# Substitutions in a minibinder against a Stage 0 sporulation protein A homolog

The target was a Stage 0 sporulation protein A homolog from Bacillota.

Target sequence: MYKILLIEDDKKISMQIREFLEKMDYKVAIANSFEDAIAKINESFDLALLDINLPDKEGTGLLRILKDNKIRVIITTVKNDENFIVKSLDNGADDYLTKPFNLSVLRARIDATLRTFPINSGNKIKYKNFILDIDNGTIYYKGKSVDLAALEFEVLSLFIKNPNRIFTRNQLLTMFWEDRNQFVNDNTLTATIKRIRDKTSISIITTIRGIGYRIE

Starting binder sequence: SEEEERAENREALRRFRRLLEENPGSGRSPRAQRAFRRLLKRLIKADDEDLIVELVRIFRRHR

Here is the predicted structure of the unmutated complex.
């Protein structure tokens, strides 16, 4: 049974969300402020729902602390806050939801984020139709090996290892090009994603317009 | 002044770290928890995110 830290200052909204999630077999603790959230951090949580707008301090200040404690983070935010969303994801948030949101959508996002990293059977990682064979450097899709260039393999491996996590365009460019002294433009990333899609399926990697990509 | 406040806050954090280091296992005590919350409120008011992160790391390490 997963335990969720709900960081939301509106007491009516937080009680409504807790009641819903508890019916779905989650354990929920509520923090109505930044201070309250910090005071509860040692209670061992699997995921935090983080409202950016808190009365005592902006909620993004919690991201470093939550990630240091290995807590998955879904931020909640208002529409048209794209720069803030990208910054939050760059700072370690796993996903976001725009307000207002449907509770069934919230539950679906929580489920997706909490699906633990891959069930390892020795040197293999399995997610949906993918099998990542780490020792052999091979990815299978629907039981067939995929003929990937080295960079395509590394990018797809990252997504398979981190299902449902949004990676921003800047994160991907840094990880796979800038860390290798290959400073390139966004078109290089887009082309790499397109080649992966052509070799697997158009629907495997989801584009989060204006932000980045994830595997769902 | 803001510079004086930051210096005082860093010193308060050093005293808190020293308290925990000199008293192993005391981090779960009511005294340590009260000291943690007082300092946390102070750092939130000062909007000093780096010191807040450091405070939480110290407290977690010594619980």
């Amino acid at each position: 049974m997963y335990k969720i830290l709900l960081i939301e200052d509106d007491k009516k909204i937080s009680m409504q969300i807790r009641e819903f999630l508890e019916k779905m077999d989650y354990k929920v603790a509520i923090a109505n402020s930044f201070e309250d959230a910090i005071a509860k951090i040692n209670e061992s949580f699997d995921l935090a729902l983080l409202d950016i707008n808190l009365p005592d301090k902006e909620g993004t200040g919690l991201l470093r602390i939550l990630k240091d404690n290995k807590i998955r983070v879904i931020i909640t935010t208002v529409k048209n806050d794209e720069n803030f969303i990208v910054k939050s994801l760059d700072n370690g948030a796993d996903d976001y939801l725009t307000k207002p949101f449907n509770l069934s959508v919230l539950r679906a996002r929580i489920d997706a984020t909490l699906r633990t990293f891959p069930i390892n059977s020795g040197n293999k990682i399995k997610y949906k139709n993918f099998i990542l064979d780490i020792d052999n450097g091979t990815i299978y899709y629907k039981g067939k090996s995929v003929d990937l260039a080295a960079l395509e393999f590394e990018v797809l491996s990252l997504f398979i290892k981190n299902p449902n996590r949004i990676f921003t365009r800047n994160q991907l460019l840094t990880m796979f090009w800038e860390d290798r002294n290959q400073f390139v433009n966004d078109n290089t990333l887009t082309a790499t994603i397109k080649r992966i899609r052509d070799k697997t399926s158009i629907s495997i990697i989801t584009t989060i317009r204006g932000i980045g990509y994830r595997i769902e | 002044s803001e510079e004086e406040e930051r210096a005082e806050n860093r010193e308060a954090l050093r005293r808190f770290r020293r308290l925990l280091e000199e008293n192993p296992g005391s981090g779960r005590s009511p005294r340590a928890q009260r000291a943690f919350r007082r300092l946390l409120k102070r750092l939130i008011k000062a909007d000093d995110e780096d010191l807040i992160v450091e405070l939480v790391r110290i407290f977690r390490r010594h619980r």

Every structure described here, and every gain, loss or lack of change, was computed rather than measured.

1. The first step made the substitution V56I in helix 3 of the starting binder, which served as the initial baseline. V56 lay against the target's I38 and I65. The baseline was predicted to be by far the better binder, and it was kept. The variant could not be placed reliably on the target. Isoleucine is only a methylene group larger than valine, so this hydrophobic site probably had little room to spare.

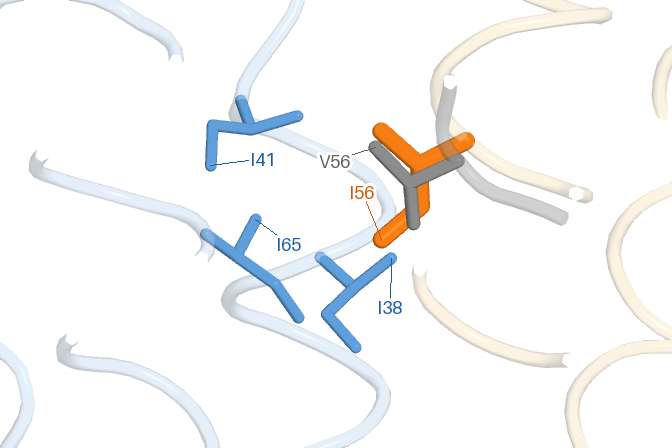
V56I beside target I38, I41 and I65, with the old side chain in gray, the new one in orange and target residues in blue. Only one of the repeated predictions is pictured each time, with dashes for its possible hydrogen bonds; the discussion ignores those that don't recur across predictions.

2. R60P replaced a helix 3 arginine that rested on target N69 and hydrogen-bonded to it. The variant was computed to bind about as strongly as the baseline and was not adopted. Proline only grazed target N42, but the binder's neighboring R61 now lay against N42 and took over the hydrogen bond to N69. This exchange may have made up for the missing arginine.

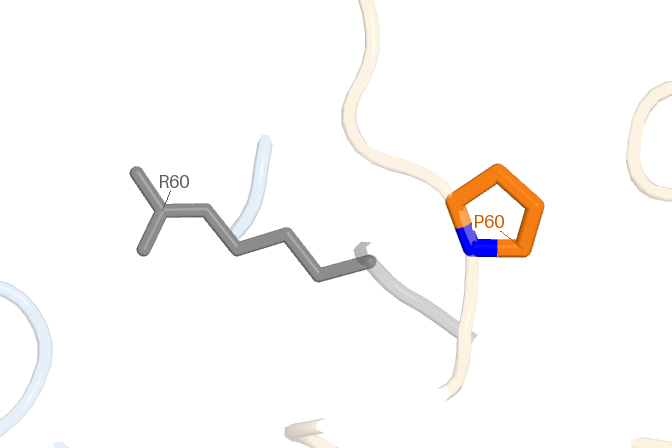
R60P, with the old binder superimposed on the new pose and no target residue near enough to draw.

3. K41L put leucine in place of a helix 2 lysine that leaned on target E35. Predicted engagement with the target was impaired, so lysine stayed. No dependable binding arrangement emerged. Leucine offers hydrocarbon surface but no charge, which suggested that a positive group was useful beside the acidic E35 even without a salt bridge.

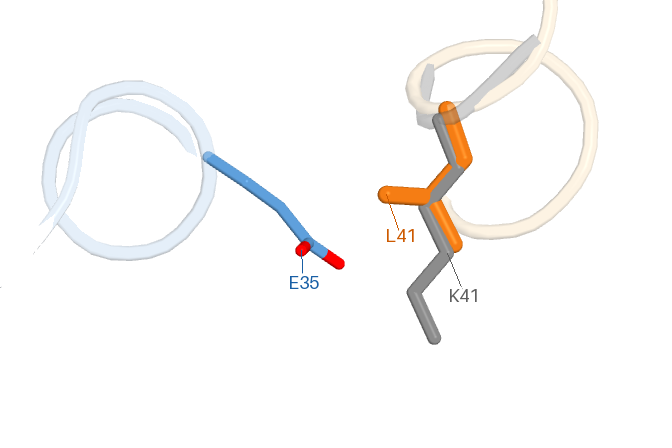
K41L shown with target E35.

4. E2A changed a helix 1 glutamate that had no lasting contact with the target. The modelled association seemed to hold, and the baseline was left as it was. Alanine made no lasting contact either, as expected for a position away from the interface.

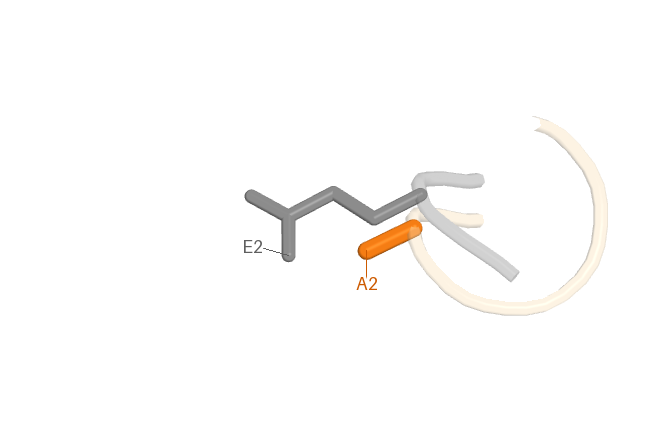
E2A, with no target residue within drawing distance.

5. This step combined D47T and V53E. The binder's loop residue D47 formed a salt bridge with target K57, while V53 in helix 3 sat against target R64 and I65. The variant fell far short of the baseline in the predictions and was discarded. Its position on the target was uncertain. Removing the salt bridge or forcing a carboxylate against the nonpolar I65 could each have been costly, but the two effects were not separated.

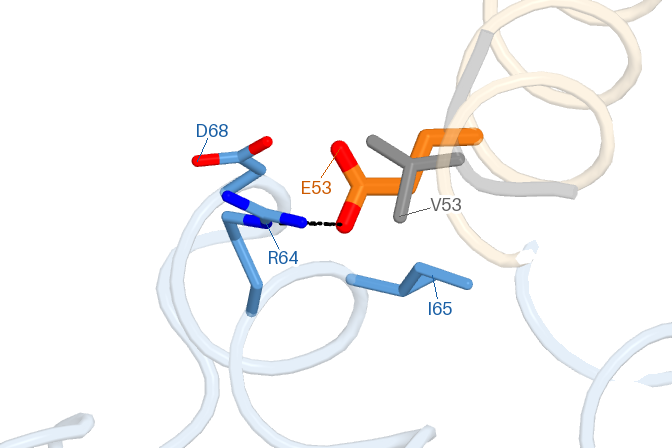
V53E shown with target R64, I65 and D68.

6. K41R and V53L were made together. The binder's K41 had rested on target E35, and its V53 on target R64 and I65. The variant was predicted to grip the target more tightly and became the baseline. R41 kept the packing against E35 and added a salt bridge to it, while L53 lay across target I65 and D68. The binder's R37 also gained packing against target E35 and A39 and a salt bridge with target D36, although its R60 no longer rested on target N69. Better charge pairing and a longer hydrophobic side chain were both plausible contributors, and neither substitution could be credited alone.

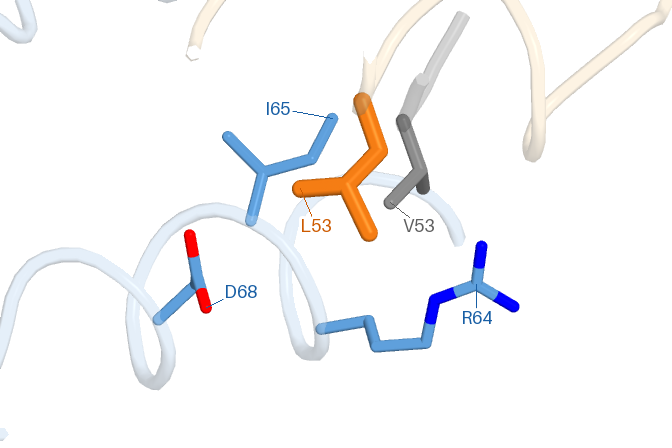
V53L beside target R64, I65 and D68.

7. E49D shortened an acidic side chain in helix 3 which, in the new baseline, lay along target K57 and formed a salt bridge with it. The baseline was outperformed in the prediction, and D49 was carried forward. Aspartate kept the salt bridge without the packing, and the binder's R37 lost its bridge to target D36. The shorter side chain may have held its charge more favorably, but the contacts themselves did not explain the gain.

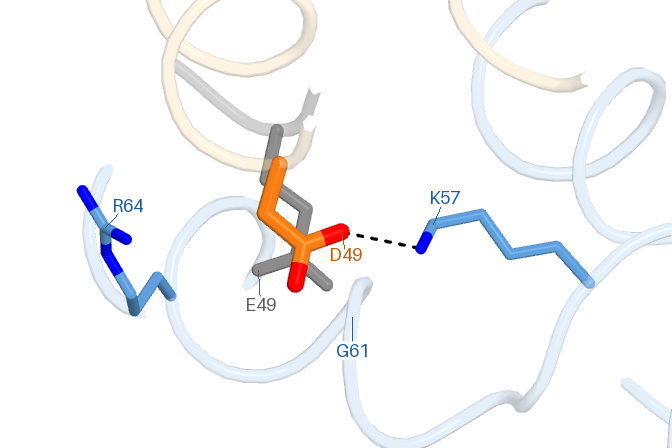
E49D shown with target K57, G61 and R64.

8. L53F introduced an aromatic ring where the binder's leucine touched target I65 and D68. Computed binding was about as strong as that of the baseline, so leucine was retained. Phenylalanine kept both contacts and also reached target R64. The site apparently had space for a larger hydrophobic group but did not reward it.

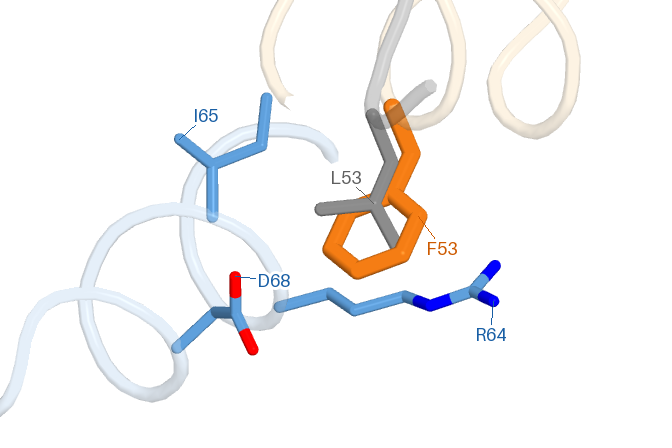
L53F beside target R64, I65 and D68.

9. L55D and R60K were paired in helix 3. L55 had no persistent target contact, whereas R60 formed a salt bridge with target D68 and a hydrogen bond with target N69. Engagement was predicted to be severely impaired, and neither substitution was kept. No trustworthy model of the complex resulted. Aspartate is a poor helix former, and putting it in place of leucine may have disturbed the binder's own fold, although a cost from R60K could not be excluded.

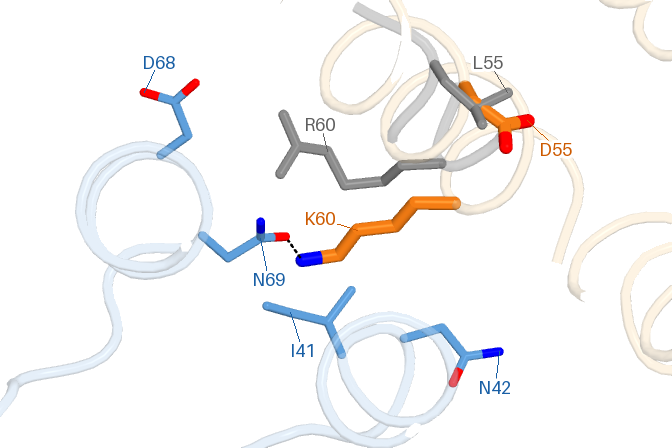
R60K and L55D shown with target I41, N42, D68 and N69.

10. R60K was next combined with L53A. In the baseline, L53 covered target I65 and D68, and R60 made polar contacts with target D68 and N69. The modelled association seemed to deteriorate, so the baseline stood. A53 only brushed target R64 and I65. K60 kept the hydrogen bond to N69 and settled against target N42 but lacked the bridge to D68, while the binder's D49 gained a backbone hydrogen bond with R64. Reduced packing, the missing salt bridge or both could have accounted for the decline.

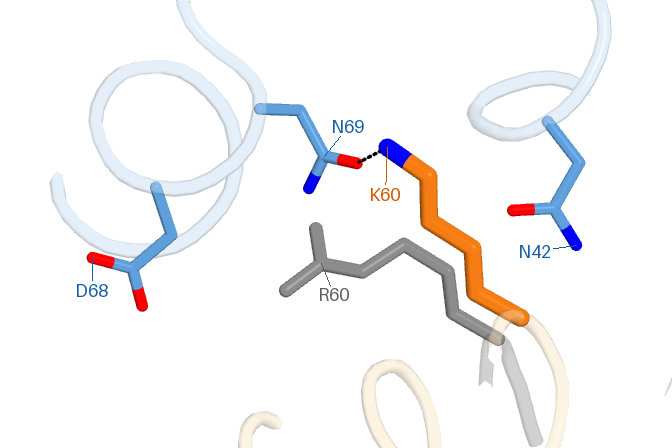
R60K beside target N42, D68 and N69.

11. R57H altered a helix 3 arginine that formed a salt bridge with target D68. The variant underperformed the baseline in the calculation and was set aside. Histidine still reached D68, but through a hydrogen bond, and the binder's L53 shifted its packing from D68 to target R64. A shorter, mostly neutral side chain was probably a poorer partner for this carboxylate.

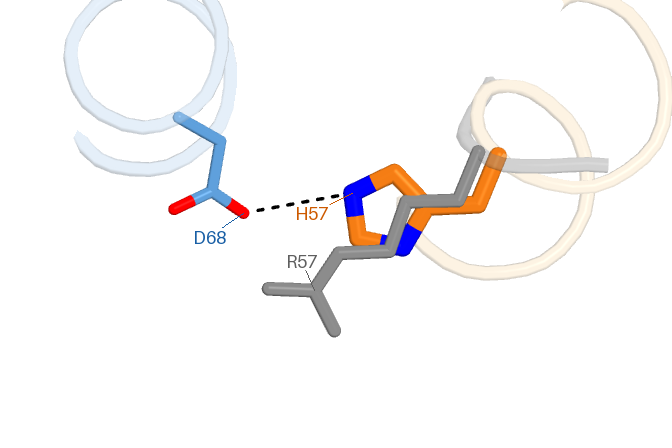
R57H shown with target D68.

12. D50I replaced the helix 3 aspartate that paired with target R64 in a salt bridge. The binder was expected to hold the target more loosely than the baseline did, and aspartate was kept. Isoleucine found no stable contact. The binder's L53 again moved from target D68 to R64, and its R57 now lay close to the like charge of R64. D50 may therefore have served both to attract R64 and to offset repulsion between the arginines.

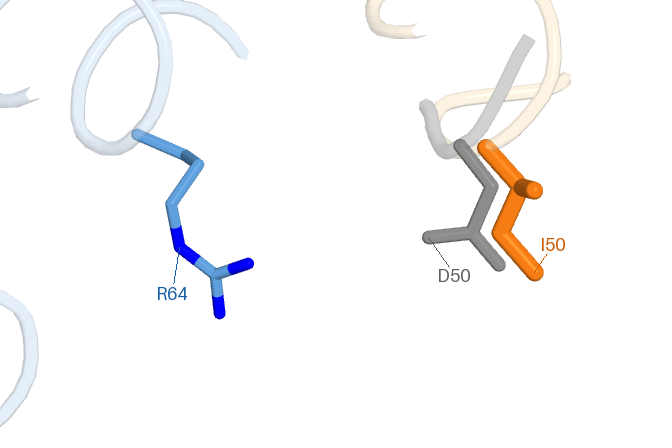
D50I beside target R64.

13. R57Y placed tyrosine at the binder position that bridged to target D68. The baseline remained the better predicted binder by a wide margin. Tyrosine made no sustained target contact, and the binder's L53 traded target D68 for R64, although its R37 regained the salt bridge with target D36. Together with step 11, this suggested that position 57 was valued for its hold on D68: a salt bridge served best, a hydrogen bond less well, and no contact worst.

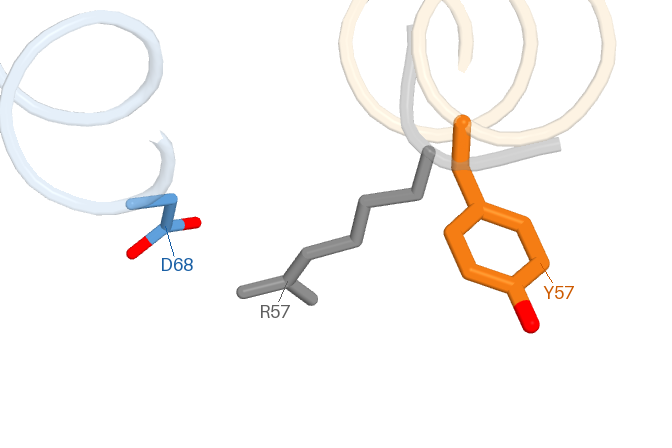
R57Y shown with target D68.

14. F59M exchanged a helix 3 phenylalanine that only skimmed target N42. The variant was computed to bind more strongly and became the baseline. Methionine touched N42 just as lightly, and the changes appeared elsewhere. The binder's F36, I52 and V56 gained packing against target A39, I38 and I41, respectively, while its I44 lost contact with target D56. The slimmer, more flexible side chain may have let helices 2 and 3 settle closer to the target's hydrophobic surface.

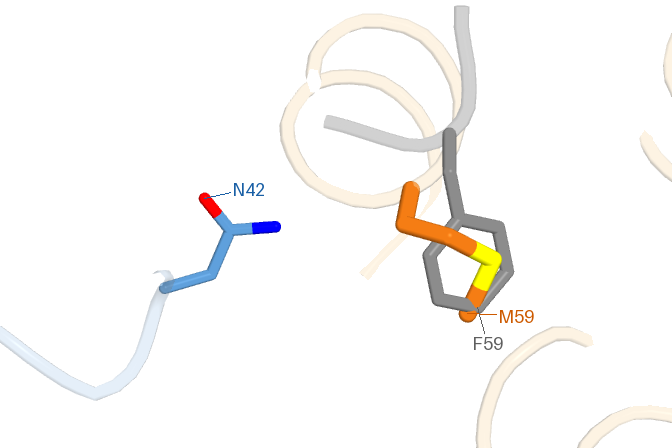
F59M beside target N42.

15. E8R and R37F were introduced together. E8 in helix 1 had no consistent target contact, while R37 in helix 2 lay against target E35 and, in this baseline, formed salt bridges with target E35 and D36. Predicted engagement was impaired, and the pair was dropped. F37 rested on target E35 and A39 without the salt bridges, and R8 made no consistent contact. The packing gained in step 14 disappeared, though the binder's R63 added a hydrogen bond to target N42. Lost charge pairing was a likely cause, but this step alone could not establish it.

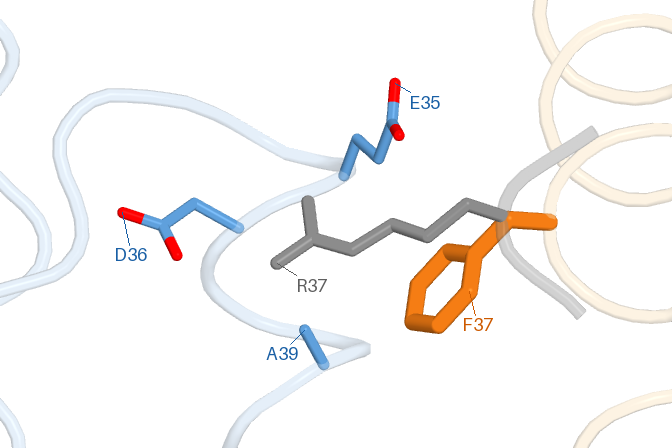
R37F shown with target E35, D36 and A39.

16. R37F was then made alone, replacing the same arginine that paired with target E35 and D36. The modelled association seemed to deteriorate sharply, and R37 was retained. The variant had no well-defined placement on the target. R37F was thus harmful by itself, presumably because an aromatic ring could not complement the acidic patch. The contacts did not explain why the loss had been milder with E8R present.

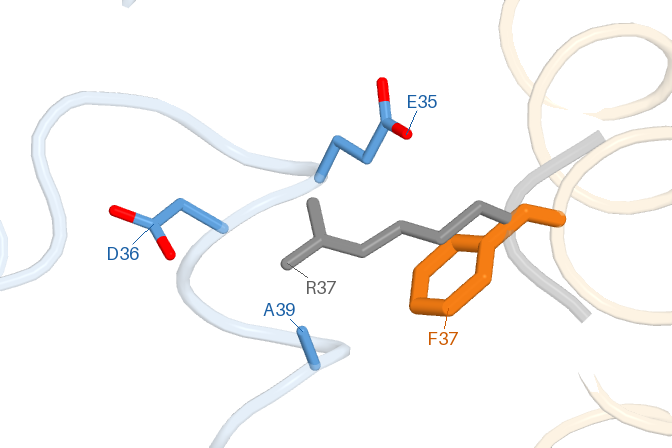
R37F as a single substitution, beside target E35, D36 and A39.

17. R41M replaced the helix 2 arginine that both lay against target E35 and formed a salt bridge with it. The predicted grip was far looser than that of the baseline, which was kept. No reliable bound arrangement was found. Methionine, like leucine in step 3, supplied a nonpolar chain with no charge, which supported the inference that position 41 needed a positive group facing E35.

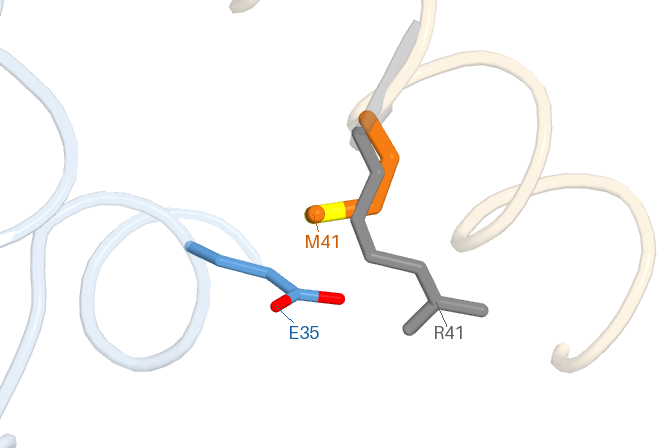
R41M shown with target E35.

The best design overall was the baseline established in step 14. It carried K41R, E49D, V53L and F59M and was predicted to be a far better binder than the starting design, with a confidently modelled interface.

Final binder sequence: SEEEERAENREALRRFRRLLEENPGSGRSPRAQRAFRRLLRRLIKADDDDLILELVRIMRRHR

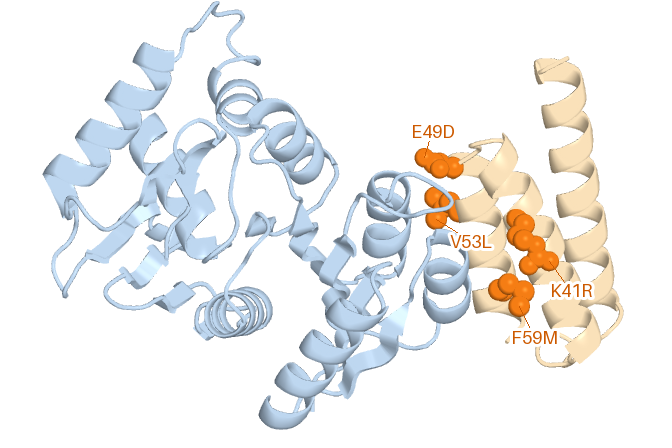
The whole final complex, with the target in pale blue, the binder in pale orange and the side chains that differ from the start as orange spheres.

The predictions favored a hydrophobic center bordered by complementary charges. The binder's F36, L40, I44, I52, L53 and V56 covered a surface built around target F34, I38, A39, I41 and I65, although only positions 53 and 56 in this group were varied. Position 56 favored valine over even the slightly larger isoleucine. Position 53 accepted leucine or phenylalanine, whereas alanine and glutamate appeared only in double substitutions that fared worse. At the margin, methionine was preferred to phenylalanine at position 59, apparently through its effect on packing elsewhere.

Around that center, the predictions favored arginines at binder positions 37 and 41 facing the target's acidic E35 and D36 patch, and at position 57 facing target D68. They also favored aspartates at position 49, which joined the binder's D47 in pairing with target K57, and at position 50, opposite target R64. The binder's R60 and R63 added polar contacts around target N42, D68 and N69, though R60 was replaceable in the starting design when R61 took its place. The changes to avoid were extra bulk at position 56, uncharged side chains at positions 37, 41, 50 and 57, and, less certainly, acidic side chains at positions 53 and 55.